The target is the quinol monooxygenase YgiN from Planctomycetota.

Target sequence: MPRLAHQVFFKLKNRDEASVTKLLDACEEYLTNHEGTVDFAVGQREPRYDRPVNADYDVALHVVFSDQAAHDKYQVAERHLKFIEQQKDNWDSVQVFDTNLRD

Starting binder: GPSPFSPEQEAELEEVKLEGGIIAWERFKEEGISEEEIRENAFEFFRDAFYEALKGFPLRPSPAVEERVRQYRDFAERFATAYLIAR

All structures and binding outcomes here are computed predictions, and none has been measured.

## Mutant 1: Arg78Gln

Arg78, on the binder's third helix, forms salt bridges with target Glu78 and Glu85 and rests against target Leu81. My read on Arg78Gln is a predicted loss in affinity, so the starting binder remains the current lead. The mutant has no reliable pose, probably because neutral glutamine cannot replace the charge pairing.

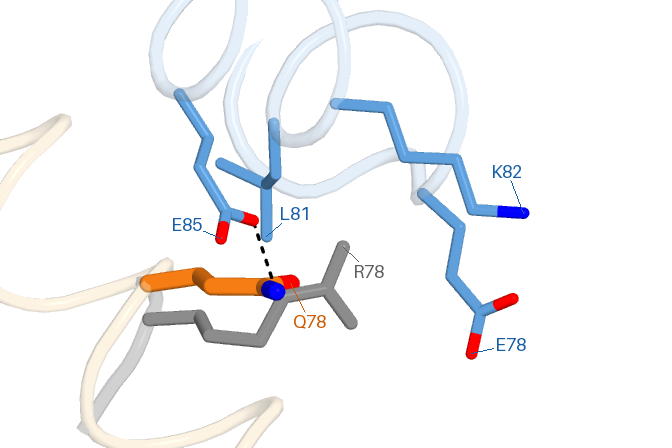
Arg78Gln, with the old side chain in gray, the new one in orange, and target Glu78, Leu81, Lys82 and Glu85 in blue. Each close-up shows one of several predicted models, with close polar atoms joined by dashes; the discussion ignores those that don't recur across predictions.

## Mutant 2: Ala82Met

Binder Ala82, one turn along, just grazes target Leu81 and Ile84. Against the current lead, Ala82Met is predicted to bind far worse. No convincing complex emerges, suggesting too little room for a long side chain.

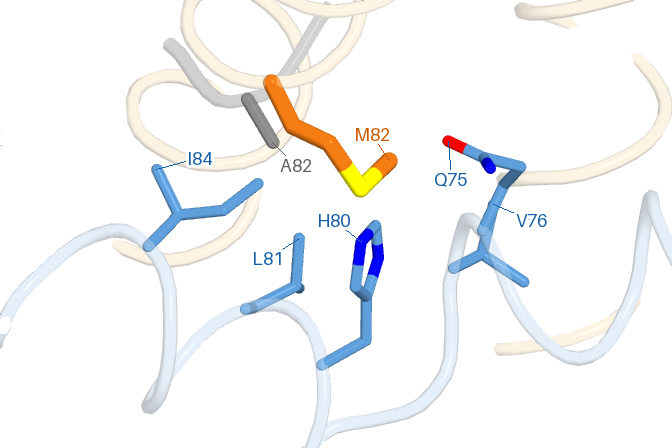
Ala82Met among target Gln75, Val76, His80, Leu81 and Ile84.

## Mutant 3: Phe79Trp

On the same binder helix, Phe79 lies against target Leu81. The calculations indicate that Phe79Trp strongly disfavors complex formation. The binder's placement becomes uncertain, perhaps because the larger indole ring holds the two surfaces apart.

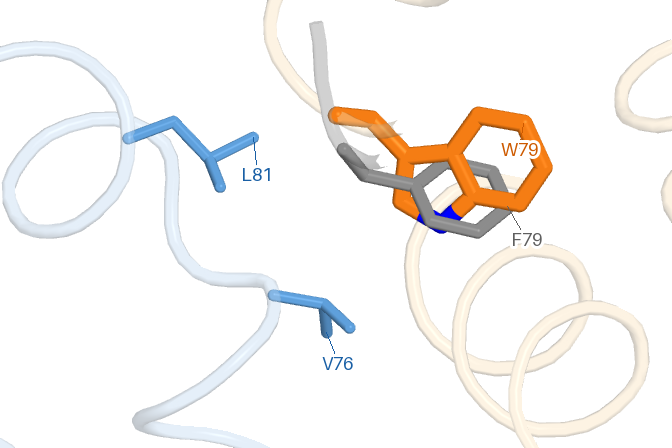
Phe79Trp beside target Val76 and Leu81.

## Mutant 4: Arg87His

Arg87, the binder's C-terminal residue, makes no lasting contact with the target. With Arg87His, predicted binding drops sharply. The mutant cannot be placed reliably, and the contacts do not explain why.

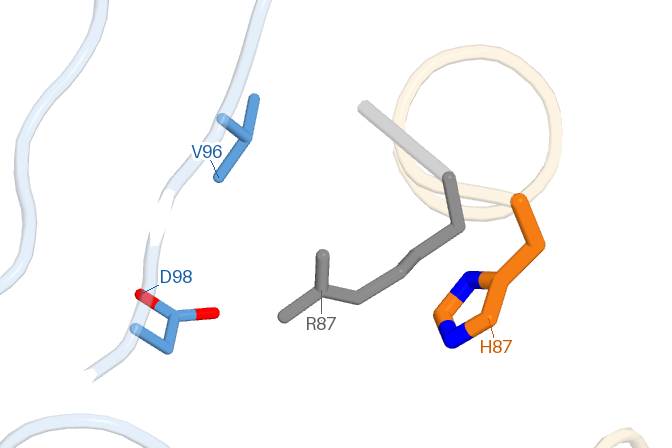
Arg87His with target Val96 and Asp98.

## Mutant 5: Phe75Ile

Phe75, on the binder's third helix, also leans on target Leu81. I'd call Phe75Ile a heavy loser for predicted binding. There is no dependable pose, and the shorter, branched isoleucine may fail to cover the leucine as a flat ring does.

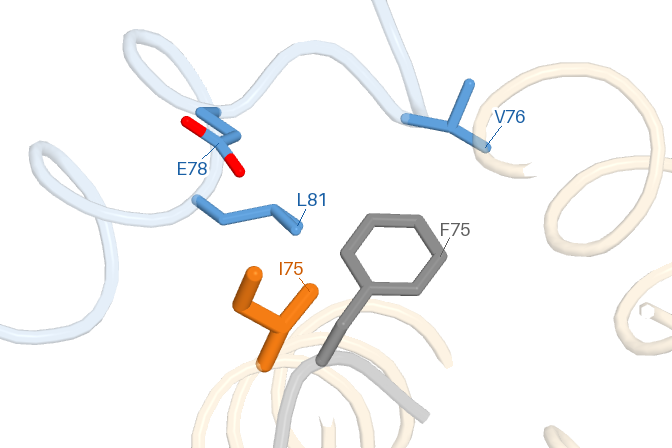
Phe75Ile with target Val76, Glu78 and Leu81.

## Mutant 6: Leu18Pro

Leu18, on the binder's first helix, contacts target Val76. My read on Leu18Pro is a large loss in predicted affinity. The model finds no clear binding mode. Proline lacks a backbone amide hydrogen, so it probably distorts the helix as well as giving up leucine's fit.

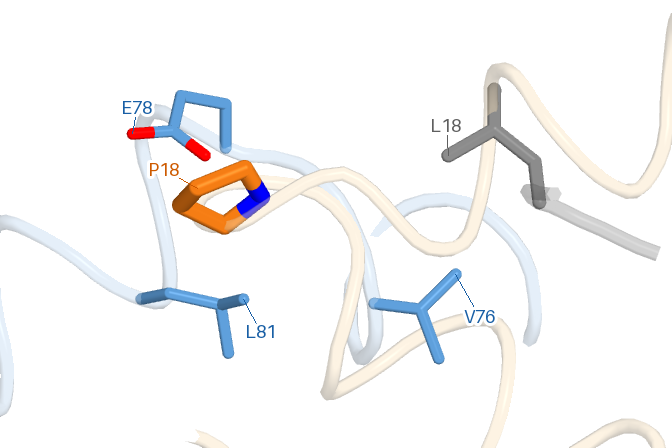
Leu18Pro laid onto the earlier design's pose, with target Val76, Glu78 and Leu81.

## Mutant 7: Phe79Val

This substitution shrinks binder Phe79, whose ring meets target Leu81. Compared with the current lead, Phe79Val is predicted to bind far better, and it is carried forward. Val79 sits against target Val76, while binder Ile85 gains a contact with target Ile84. A smaller hydrophobic residue probably lets the third helix settle closer, which also fits the tryptophan result.

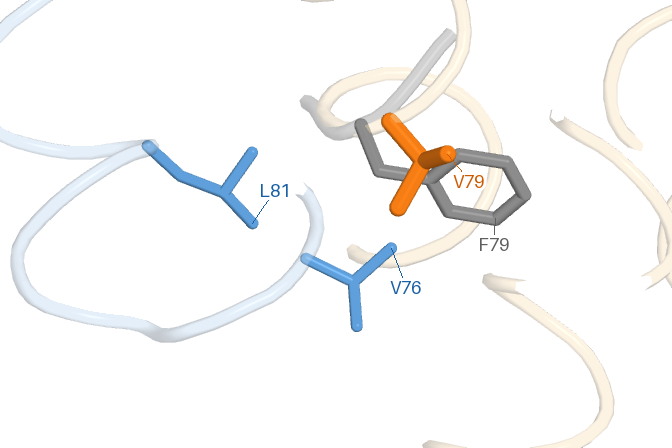
Phe79Val beside target Val76 and Leu81.

## Mutant 8: Leu18Phe

In the current lead, Leu18 only brushes target Val76. The calculations indicate that Leu18Phe strongly disfavors the complex. The ring does make fuller contact with that valine, but its bulk may disturb how the helix sits. More contact need not mean a better fit.

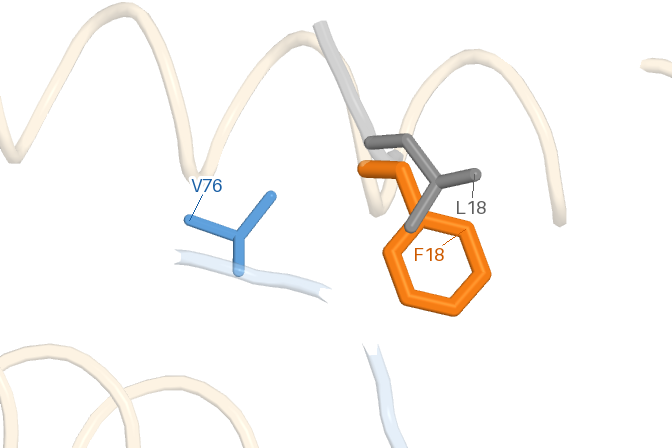
Leu18Phe beside target Val76.

## Mutant 9: Arg78Glu

This substitution reverses the charge of binder Arg78, the partner of target Glu78 and Glu85. With Arg78Glu, predicted binding goes down. The glutamate still touches target Leu81, but the salt bridges vanish and binder Ile85 leaves target Ile84. Lost attraction is the likely cause, possibly with added repulsion.

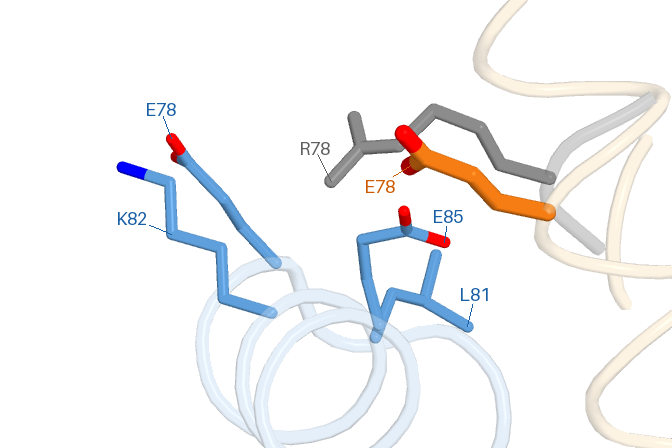
Arg78Glu with target Glu78, Leu81, Lys82 and Glu85.

## Mutant 10: Val79Tyr

Binder Val79 nestles against target Val76. I'd call Val79Tyr a major setback for predicted binding. No trustworthy pose remains. Phenylalanine, tryptophan and tyrosine all trail valine here, suggesting a space too tight for an aromatic ring.

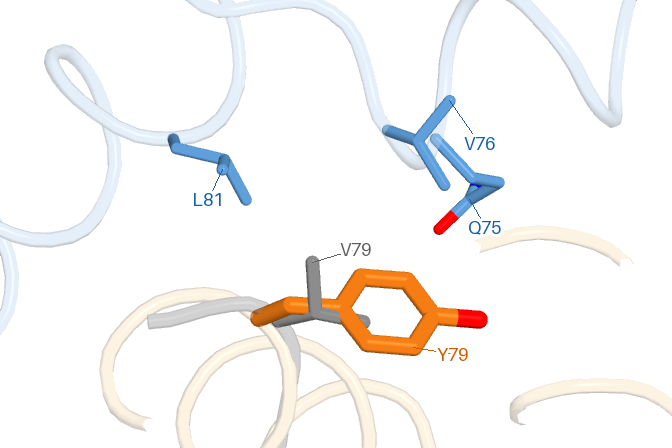
Val79Tyr with target Gln75, Val76 and Leu81.

## Mutant 11: Ile22Lys

Ile22, on the binder's first helix, lies across target Asp72, Lys73 and Val76. My read on Ile22Lys is a steep fall in predicted affinity. The complex is no longer well defined. Lysine probably sacrifices compact hydrophobic packing while bringing a like charge near target Lys73.

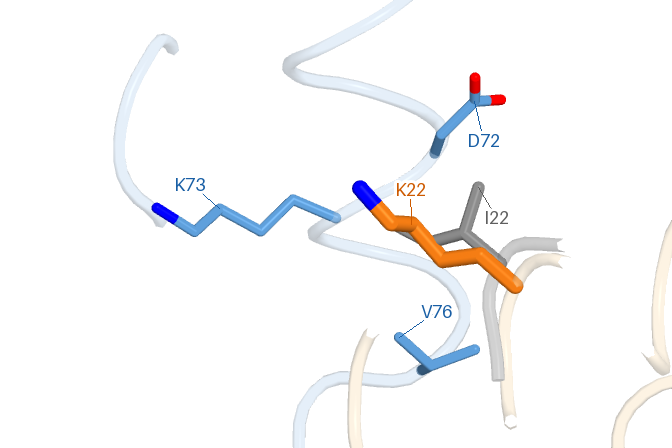
Ile22Lys with target Asp72, Lys73 and Val76.

## Mutant 12: Glu26Arg

One turn further on, binder Glu26 holds a negative charge close to target Asp72. Set against the current lead, Glu26Arg is predicted to bind better, and it is kept alongside Phe79Val. Arg26 makes no persistent target contact in this model, so the gain probably comes from relieving repulsion between the acids.

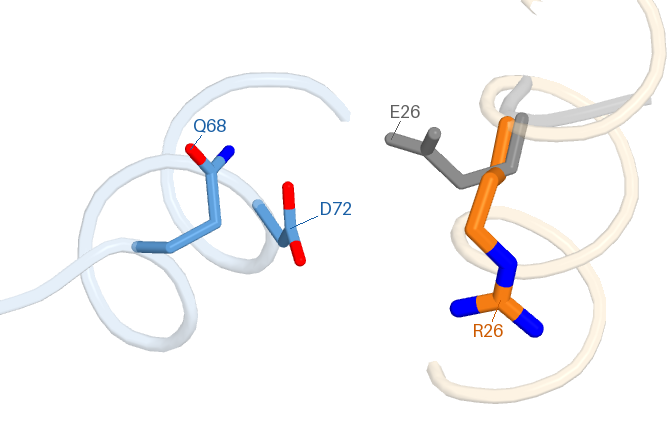
Glu26Arg with target Gln68 and Asp72.

## Mutant 13: Ala86Leu

Ala86, at the end of the binder's third helix, scarcely reaches target Ile84 and Val96. The calculations indicate that Ala86Leu favors complex formation, and it joins the current lead. Leu86 presses against target Ile84, and this added hydrophobic packing appears to outweigh a lost hydrogen bond between binder Trp25 and target Gln75.

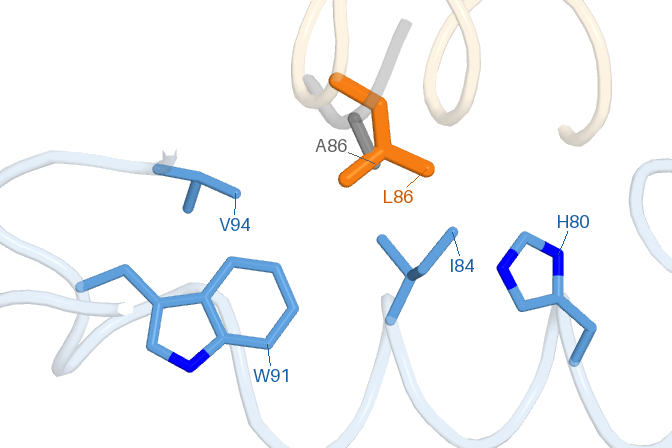
Ala86Leu with target His80, Ile84, Trp91 and Val94.

## Mutant 14: Trp25Met

Trp25, on the binder's first helix, rests on target Gln75. With Trp25Met, predicted binding stays about level, and the current lead stands. Met25 touches target Gln75 and Val76, and binder Leu86 reaches target Val96. However, binder Val79 and Ile85 lose their respective contacts with target Val76 and Ile84, so the changes may cancel.

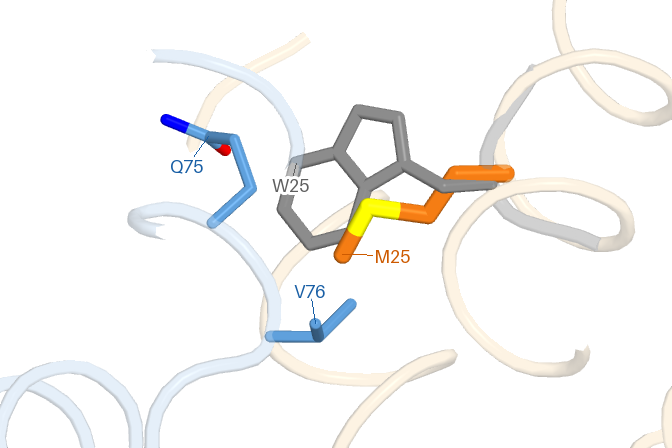
Trp25Met beside target Gln75 and Val76.

## Mutant 15: Trp25Leu

Here leucine replaces binder Trp25 against target Gln75. I'd call Trp25Leu roughly neutral for predicted binding, and it is not adopted. Leu25 keeps the contact, binder Lys29 gains a hydrogen bond to the same glutamine, and binder Val79 and Leu86 pick up target Leu81 and Val94, respectively. A medium-sized hydrophobic residue seems able to stand in for the indole.

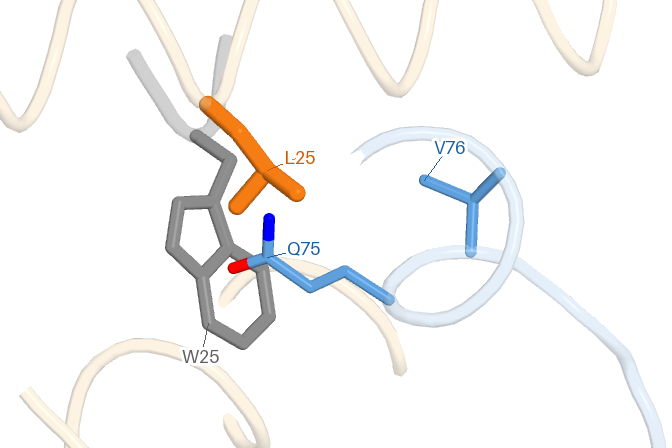
Trp25Leu beside target Gln75 and Val76.

## Mutant 16: Ile22Tyr

An aromatic ring replaces binder Ile22, which covers target Asp72, Lys73 and Val76. Relative to the current lead, Ile22Tyr is predicted to bind worse. Tyrosine touches the same residues, so the contacts alone do not explain the loss. Like lysine, it may be too long and polar for this patch.

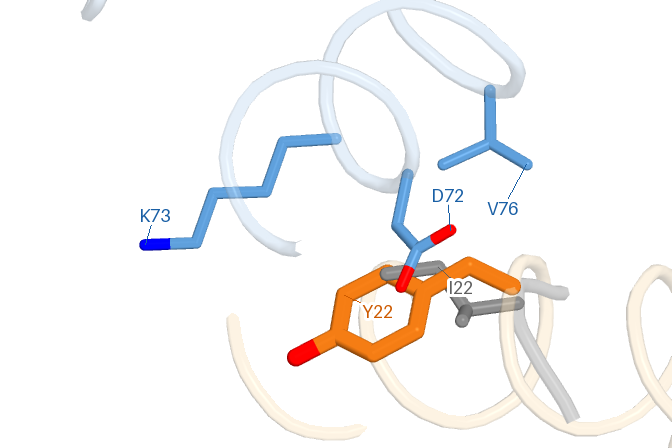
Ile22Tyr with target Asp72, Lys73 and Val76.

## Mutant 17: Arg78Asp

A short acid replaces binder Arg78, which bridges target Glu78 and Glu85. The calculations indicate that Arg78Asp disfavors the complex. Asp78 keeps contact with target Leu81 but forms no salt bridges. Binder Thr81 and Leu86 gain target Lys88 and Val96, respectively, while binder Ile85 loses target Ile84. As with glutamine and glutamate, the missing positive charge is the likely cost.

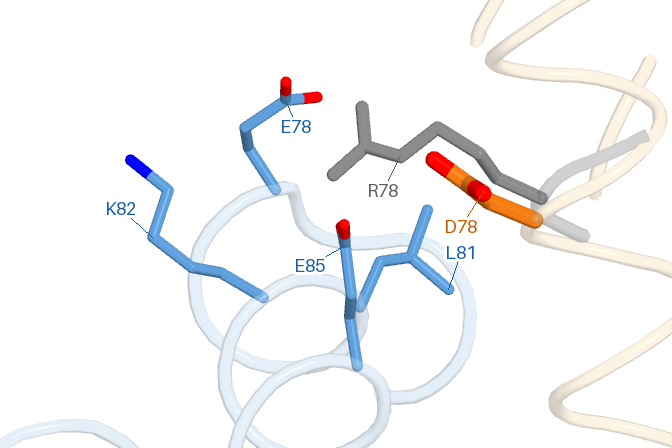
Arg78Asp with target Glu78, Leu81, Lys82 and Glu85.

## What the predictions favor

The best design in the series is Phe79Val + Glu26Arg + Ala86Leu, predicted to bind far better than the starting binder.

Final sequence: GPSPFSPEQEAELEEVKLEGGIIAWRRFKEEGISEEEIRENAFEFFRDAFYEALKGFPLRPSPAVEERVRQYRDFAERVATAYLILR

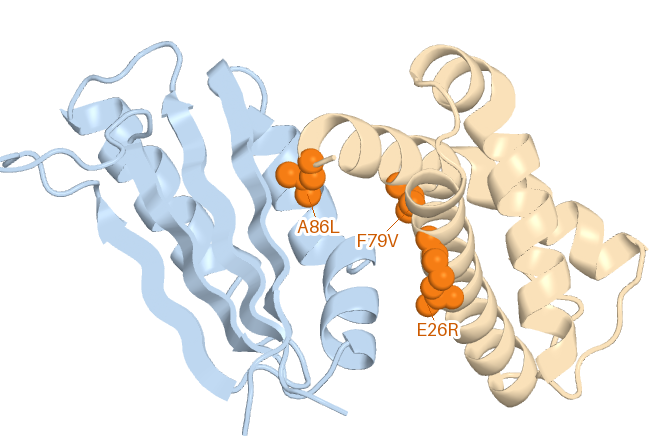
The final complex, with the target in pale blue, the binder in pale orange, and the Glu26Arg, Phe79Val and Ala86Leu side chains as orange spheres.

In the confidently modelled final complex, two binder helices carry the interface. On the third helix, the predictions favor hydrophobic residues sized to each site: aromatic Phe75 against target Leu81, compact Val79 against target Val76, small Ala82, and larger Leu86 against target Ile84. Binder Ile85, which is never varied, contacts target Ile84, Lys88 and Trp91. On the first helix, they favor aliphatic Leu18 and Ile22 near target Val76, while position 25 accepts tryptophan, methionine or leucine against target Gln75.

The predictions also favor positive charge opposite the target's acids. Binder Arg78 pairs with target Glu78 and Glu85, and in the final model binder Arg26 forms a salt bridge with target Asp72. On the binder, they argue against acids at 26 or 78, aromatic rings at 18 or 79, proline at 18, long polar residues at 22, isoleucine at 75, methionine at 82 and, for reasons that remain unclear, histidine at 87.